User: The target is a DUF433 domain-containing protein from Candidatus Sulfopaludibacter sp. SbA4, and the binder is a nanobody.

Target sequence: MIEMPTDPCIEIRNQGYYLAGSRISLDSVAYALKRGQTVEEILEDFPVIENRQRLEGAIAFIQAHPVEVDAYLAEQAERYEELRKQNPPSPELLERIRRYRESKGLKSA

Starting nanobody: DVQLVESGGGLVQPGGSLRLSCAASESIAGSPVMAWYRQGPGEQRELVAVILRDLSTSYADSVKGRFTISRDNAKNMVYLLMSNLRPEDTAVYYCNRGSKSPWGQGTQVTVSS

Backbone model:
């Protein structure tokens, strides 16, 4: 798993990064930001994030470390693809995920 | 776990080139991520370059267009080709597979006139 800077708003569990004190993955917040969601929209979509200041800290972390977070998201996406080989989703779902990842643009040098 | 050994560092003049190598003790074909990090004097370790299993790459802004990461899964090697080196690239360079594996000793790159 990609090593990221430490931050009090982020904690590591089960080989993944999460918002501290919650069950919400860093992945969920990072993808919400990539969709253009505001803090308010994220709080509406993830009401278990009861601490607005902690969410704002996680957002600041993501924006300060874009290469690290994007590498982590790519690593996690490959983990999910491996698990999916054991229980393959429908072809339509696979195509939707592929298009989404391409449209979110992990930039190459 | 997997042992990673960095090599290829040295003293080079500004504008020069080096190729760093990372030899893995086990297959890296199953590694979703291979990465290079660096740590300058008194600095925190920073991510420099990433290469995925599908060979797509990402780079820190400070090295884009100058550094190229590559992987050879058949030889269990990862490389970092560094071009147009600058004094601020002076650091110990570390290879990592994006896992909980221990950090290696790294390889020192010194860019000085």
């Amino acid at each position: 798993m990609i090593e990221m800077p430490t931050d009090p708003c982020i904690e590591i569990r089960n080989q993944g990064y999460y918002l501290a004190g919650s069950r919400i993955s860093l992945d969920s917040v990072a993808y919400a930001l990539k969709r253009g969601q505001t803090v308010e929209e994220i709080l509406e979509d993830f009401p278990v994030i009861e601490n607005r200041q902690r969410l704002e800290g996680a957002i600041a972390f993501i924006q300060a470390h874009p290469v690290e977070v994007d590498a982590y998201l790519a690593e996690q996406a490959e983990r999910y693809e491996e698990l999916r080989k054991q229980n393959p989703p429908s072809p339509e779902l696979l195509e939707r995920i592929r298009r989404y990842r391409e449209s979110k643009g992990l930039k190459s040098a | 776990d997997v042992q990673l050994v960095e090599s290829g560092g040295g003293l080079v003049q500004p504008g020069g080139s080096l190729r760093l190598s990372c030899a893995a003790s086990e297959s890296i074909a199953g590694s979703p991520v291979m990465a290079w990090y660096r740590q300058g004097p008194g600095e925190q370790r920073e991510l420099v370059a990433v290469i995925l299993r599908d060979l797509s790459t990402s780079y820190a802004d400070s090295v884009k267009g100058r550094f190229t990461i590559s992987r050879d899964n058949a030889k269990n090697m990862v490389y970092l080709l560094m071009s147009n080196l600058r004094p601020e690239d002076t650091a110990v360079y570390y290879c990592n597979r994006g896992s909980k594996s221990p950090w290696g000793q790294g390889t020192q790159v010194t860019v000085s006139s």

How does this design sit on the target?

Expert: It has no reliable placement, so its contacts cannot be assigned. All structures and outcomes here are computed predictions, untested by experiment. Residues are numbered sequentially along each chain, without an antibody numbering scheme. Each step is compared with the baseline, meaning the best design so far.

User: What happens with Pro32Arg and Ala35Ile in the nanobody's CDR1, together with Gly98Tyr in CDR3?

Expert: None of the original residues has a defined partner. Predicted affinity decreases, and the set is dropped. The placement is still uncertain, so contacts cannot explain the loss, and no single substitution can be blamed.

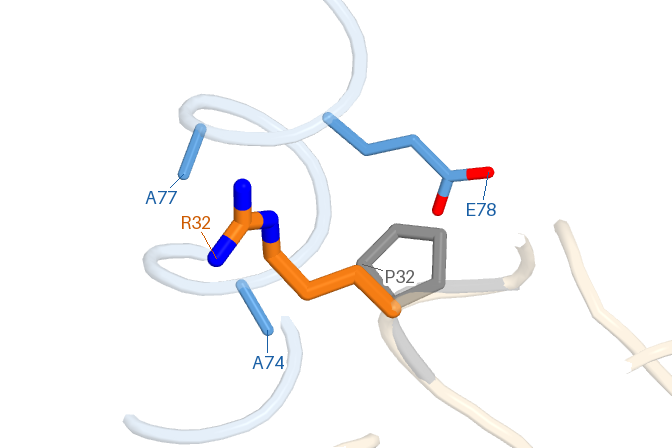
Pro32Arg near target Ala74, Ala77 and Glu78, with the old binder overlaid on the new pose, the old side chain gray, the new one orange and target residues blue. Throughout, dashed lines are the polar contacts of just the one model drawn; the text counts only contacts that most of the models share.

User: And Gly98Asn alone?

Expert: Gly98 has no dependable contacts to compare. With a polar amide there, the nanobody is expected to be a weaker binder, and it still finds no settled position.

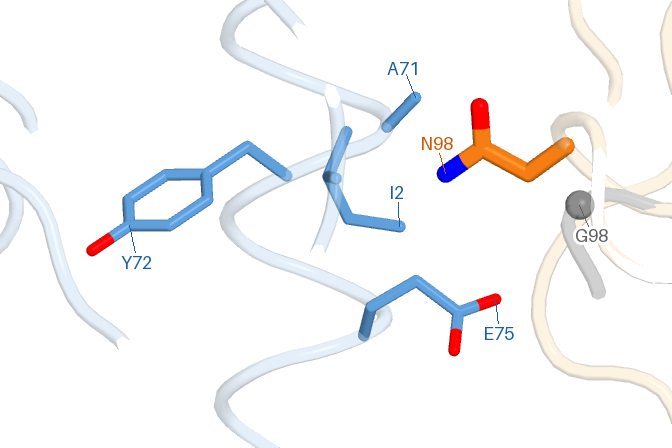
Gly98Asn overlaid on the new pose, with target Ile2, Ala71, Tyr72 and Glu75.

User: What about a negative charge, Gly98Asp?

Expert: Replacing the same glycine with aspartate also scores below the baseline. No trustworthy interface emerges to show why.

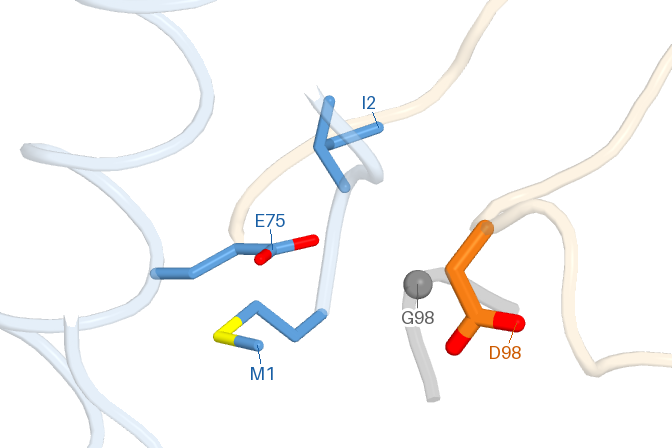
Gly98Asp with target Met1, Ile2 and Glu75.

User: And the smaller Gly98Ser?

Expert: The modelled interaction gets weaker again, with the pose unresolved, so the starting design remains the baseline. Since even serine is unfavorable, the loop may need glycine's backbone freedom or its lack of a side chain.

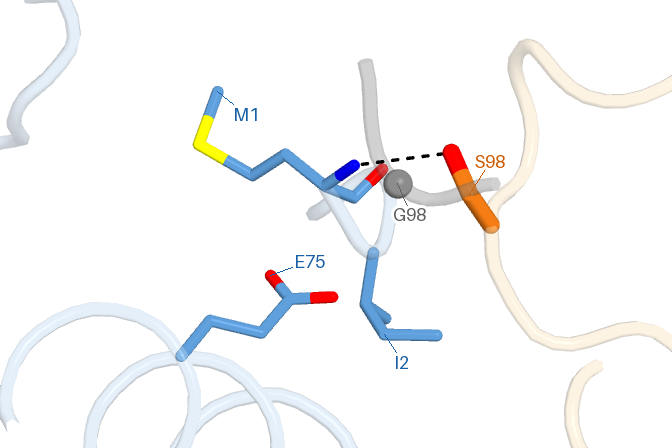
Gly98Ser with target Met1, Ile2 and Glu75.

User: What does Leu52Tyr do in CDR2?

Expert: Leu52 likewise has no assignable partner. Predicted affinity increases greatly, and this becomes the baseline. The nanobody now takes a defined position, with Tyr52 lying against target Ala71 and Ala74 and hydrogen bonding to the Ala71 backbone. Alanines leave a helix surface relatively open, which probably lets the broad ring settle close while its hydroxyl reaches the main chain.

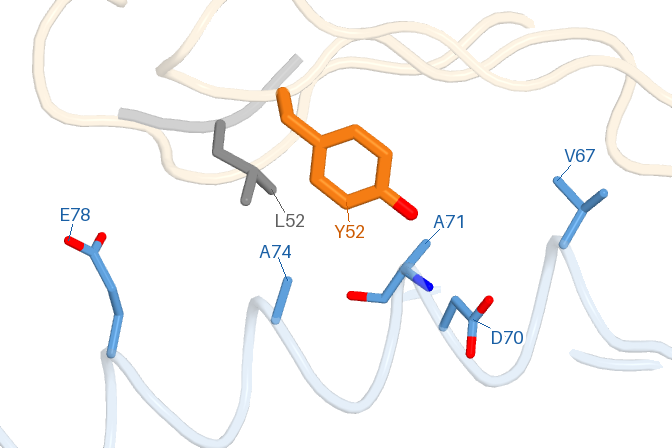
Leu52Tyr with target Val67, Asp70, Ala71, Ala74 and Glu78.

User: How does Lys100Gly in CDR3 fare?

Expert: Lys100 only grazes target Met1. The substitution is predicted to be highly damaging, so lysine stays. Gly100 has no persistent contact, and the nanobody sits differently. Losing so slight a contact hardly explains this. Perhaps glycine loosens the loop, or the positive charge matters near an acidic target surface.

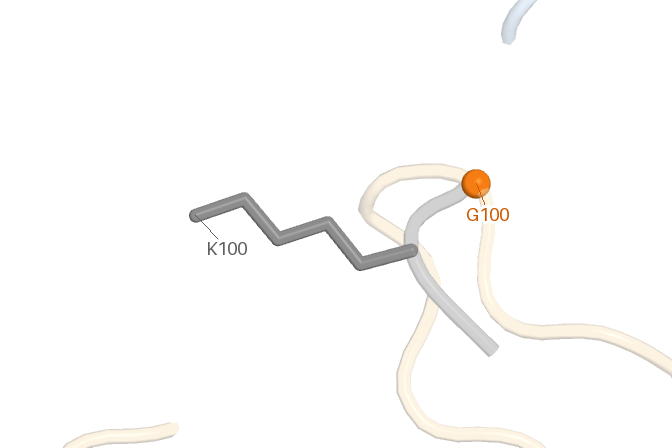
Lys100Gly overlaid on the new pose, with no target residue close enough to draw.

User: What about Pro32Val in CDR1?

Expert: Pro32 rests against target Glu75 and Glu78. The valine variant is expected to be a stronger binder and is carried forward. Val32 keeps the Glu78 contact and meets Ala74 in place of Glu75. Its compact, nonpolar branches may fit better on the alanine patch that Tyr52 also covers.

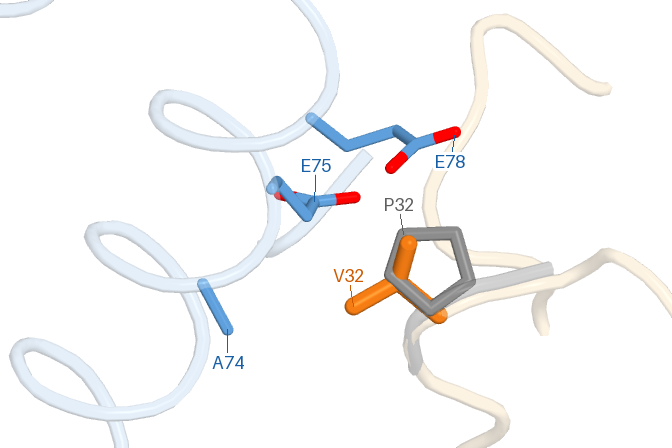
Pro32Val with target Ala74, Glu75 and Glu78.

User: Suppose Ser58Gly and Tyr59Ser in CDR2 are combined with Gly98Lys?

Expert: Ser58 sits against target Val67, Tyr59 brushes it, and Gly98 shares a backbone-to-backbone hydrogen bond with target Met1. The combination scores far below the baseline and is discarded. The pose shifts, Gly58 and Ser59 only skim Val67, and Lys98 loses the hydrogen bond, making faint contact with Met1 and Glu75. Reduced packing and a disturbed CDR3 could both contribute, but this step cannot separate them.

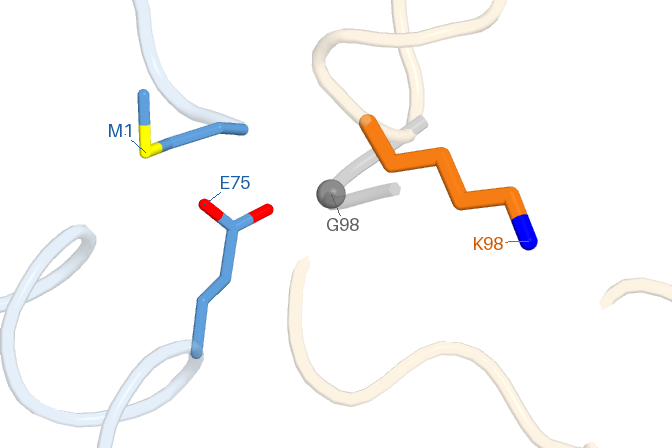
Gly98Lys with target Met1 and Glu75.

User: What comes of Ser99Trp in CDR3?

Expert: Ser99 lightly touches target Met1 and Glu75. Predicted affinity is essentially unchanged, so the baseline keeps serine. Trp99 merely brushes Met1, suggesting that in this setting the large ring is accommodated without burying much useful surface.

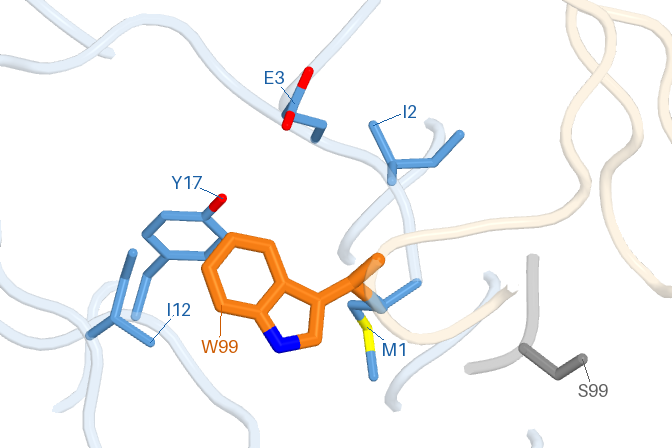
Ser99Trp overlaid on the new pose, with target Met1, Ile2, Glu3, Ile12 and Tyr17.

User: And Arg53Gln in CDR2?

Expert: Arg53 forms a salt bridge with target Glu78. The modelled interaction gets much weaker, and the substitution is rejected. With glutamine, the nanobody no longer has a reliable placement. A plausible cause is the loss of positive charge near a helix carrying Glu75, Glu78 and Glu82.

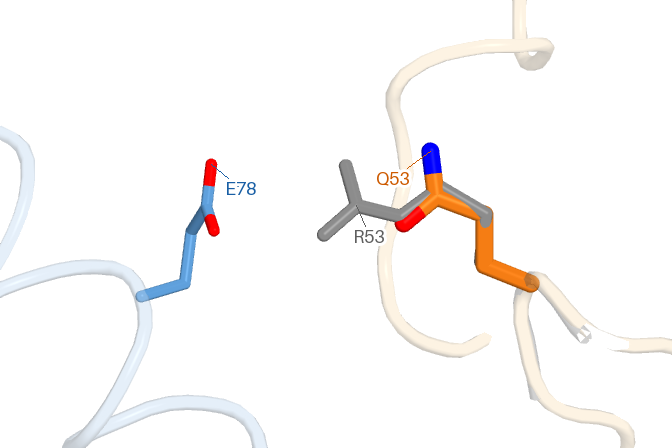
Arg53Gln overlaid on the earlier design's pose, with target Glu78.

User: How about Val33Leu in CDR1?

Expert: Val33 contacts target Ile2 and Ala71. Leucine is predicted to be tolerated, with no clear gain, and the baseline stays as it is. Leu33 keeps Ala71 and trades Ile2 for Glu75, apparently an even exchange.

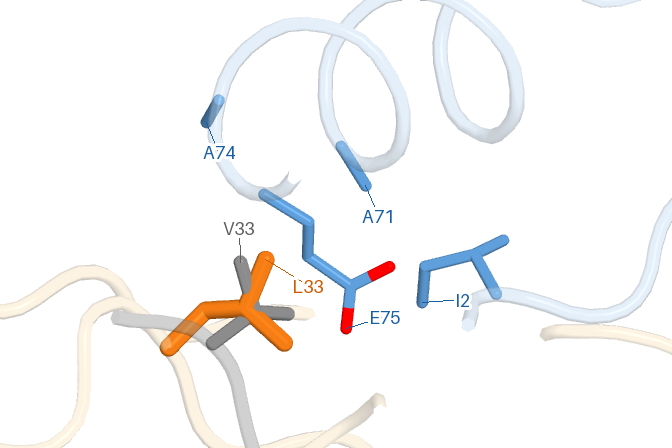
Val33Leu with target Ile2, Ala71, Ala74 and Glu75.

User: What does Val32Lys do?

Expert: Val32 lies against target Ala74 and Glu78. Predicted affinity decreases sharply, so valine is retained. Lys32 touches both residues and even adds a hydrogen bond from its backbone to Glu78, so the contacts do not account for the loss. A long, charged chain may be costly to confine against alanine, even with glutamates nearby.

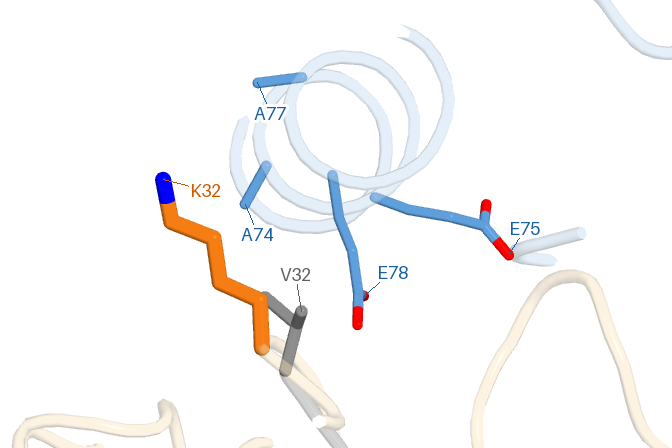
Val32Lys with target Ala74, Glu75, Ala77 and Glu78.

User: And Val50Met in CDR2?

Expert: Val50 nestles against target Ala71. The variant is expected to be a much weaker binder and is set aside. Met50 reaches Asp70 as well as Ala71, but the nanobody adopts a different pose. The longer side chain probably cannot fit the space that valine fills.

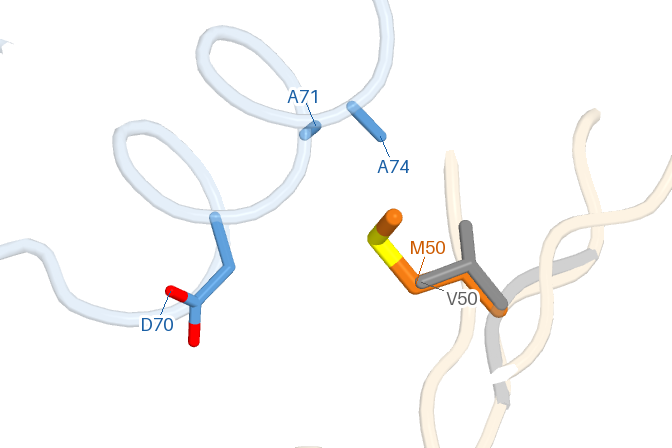
Val50Met overlaid on the new pose, with target Asp70, Ala71 and Ala74.

User: What about Asn96Ala in CDR3?

Expert: Asn96 makes no lasting contact with the target. The variant scores about level with the baseline and is not adopted. Ala96 has no steady partner either, which suggests that this side chain contributes little to the interface.

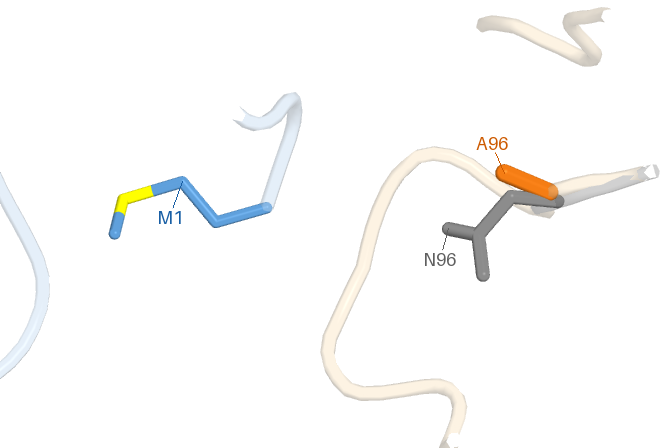
Asn96Ala with target Met1.

User: How do Val33Leu, Asn96Ser and Gly98Gln behave together?

Expert: Val33 touches target Ile2 and Ala71, Asn96 has no regular partner, and Gly98 makes its backbone hydrogen bond with Met1. The set is predicted to be damaging and is dropped. Leu33 meets Ala71 and Glu75, Ser96 stays unengaged, and Gln98 leans on Glu75 without the Met1 bond. Earlier losses at position 98 make glutamine the main suspect, though its effect is not isolated.

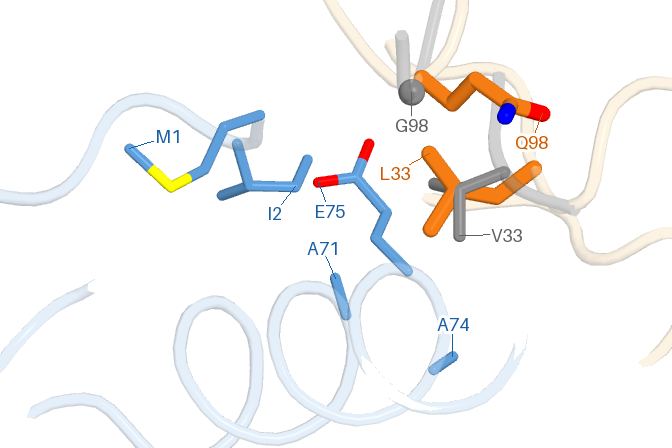
Val33Leu and Gly98Gln with target Met1, Ile2, Ala71, Ala74 and Glu75.

User: And Val33Leu with Arg53Lys and Ser99Trp?

Expert: Val33 again starts on target Ile2 and Ala71, Arg53 pairs with Glu78, and Ser99 grazes Met1 and Glu75. The modelled interaction gets stronger, and all three substitutions enter the baseline.

Leu33 rests on Ala71, while Lys53 has no steady target contact. Trp99 now lies along Glu75, Arg79 and Glu82, with a hydrogen bond from its backbone to Glu75. Elsewhere, the backbone of Val32 gains a hydrogen bond to Glu78, and Gly98 loses its bond with Met1.

Val33Leu and Ser99Trp are each neutral alone, and Arg53Lys is not tried alone, so none can take the credit. One reading is that lysine preserves the positive charge while letting the loops rearrange, so that tryptophan can cover the nonpolar stems of the target's charged side chains.

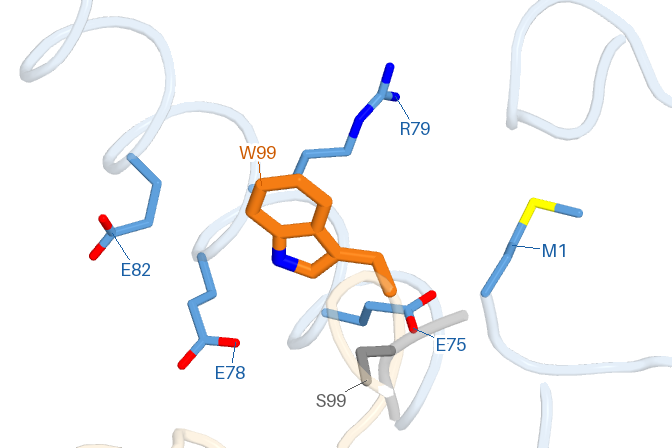
Ser99Trp with target Met1, Glu75, Glu78, Arg79 and Glu82.

User: Which design is best overall?

Expert: The one carrying Pro32Val, Val33Leu, Leu52Tyr, Arg53Lys and Ser99Trp. It has a confidently predicted interface and is expected to be a far stronger binder than the start.

Final nanobody: DVQLVESGGGLVQPGGSLRLSCAASESIAGSVLMAWYRQGPGEQRELVAVIYKDLSTSYADSVKGRFTISRDNAKNMVYLLMSNLRPEDTAVYYCNRGWKSPWGQGTQVTVSS

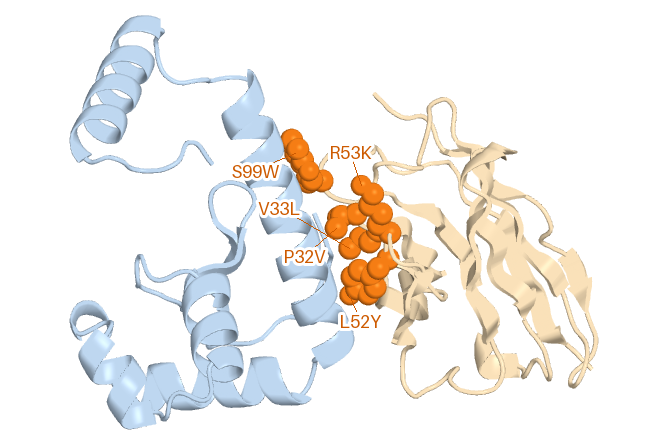
The whole final complex, with the target pale blue, the binder pale orange and side chains that differ from the start as orange spheres.

User: So what does this target want from a binder?

Expert: The predictions favor close, mostly nonpolar packing along the target helix from Val67 to Glu82. At its center, Ala71 and Ala74 suit the binder's Tyr52, which supplies both an aromatic face and a hydrogen bond to the target backbone. Around it, the predictions favor compact valines at 32 and 50 and accept valine or leucine at 33. Tryptophan at 99 extends coverage to target Arg79 and Glu82 when accompanied by Leu33 and Lys53.

At the helix's other end, binder Leu47 and Ser58 cover Val67. Framework residues also hold the target's N-terminal loop: Tyr37 and Gln44 hydrogen bond to the backbones of Glu3 and Met4 respectively, Arg45 forms a salt bridge with Glu3, and Trp103 rests against it. No step tests these framework contacts.

The predictions also favor keeping glycine at binder position 98, lysine at 100 and a positive residue at 53, even without a direct salt bridge. They argue against lysine at 32, methionine at 50, glutamine at 53 and glycine at 100. Extra contacts alone are a poor guide, since Lys32 and Met50 each add one while predicted affinity falls steeply.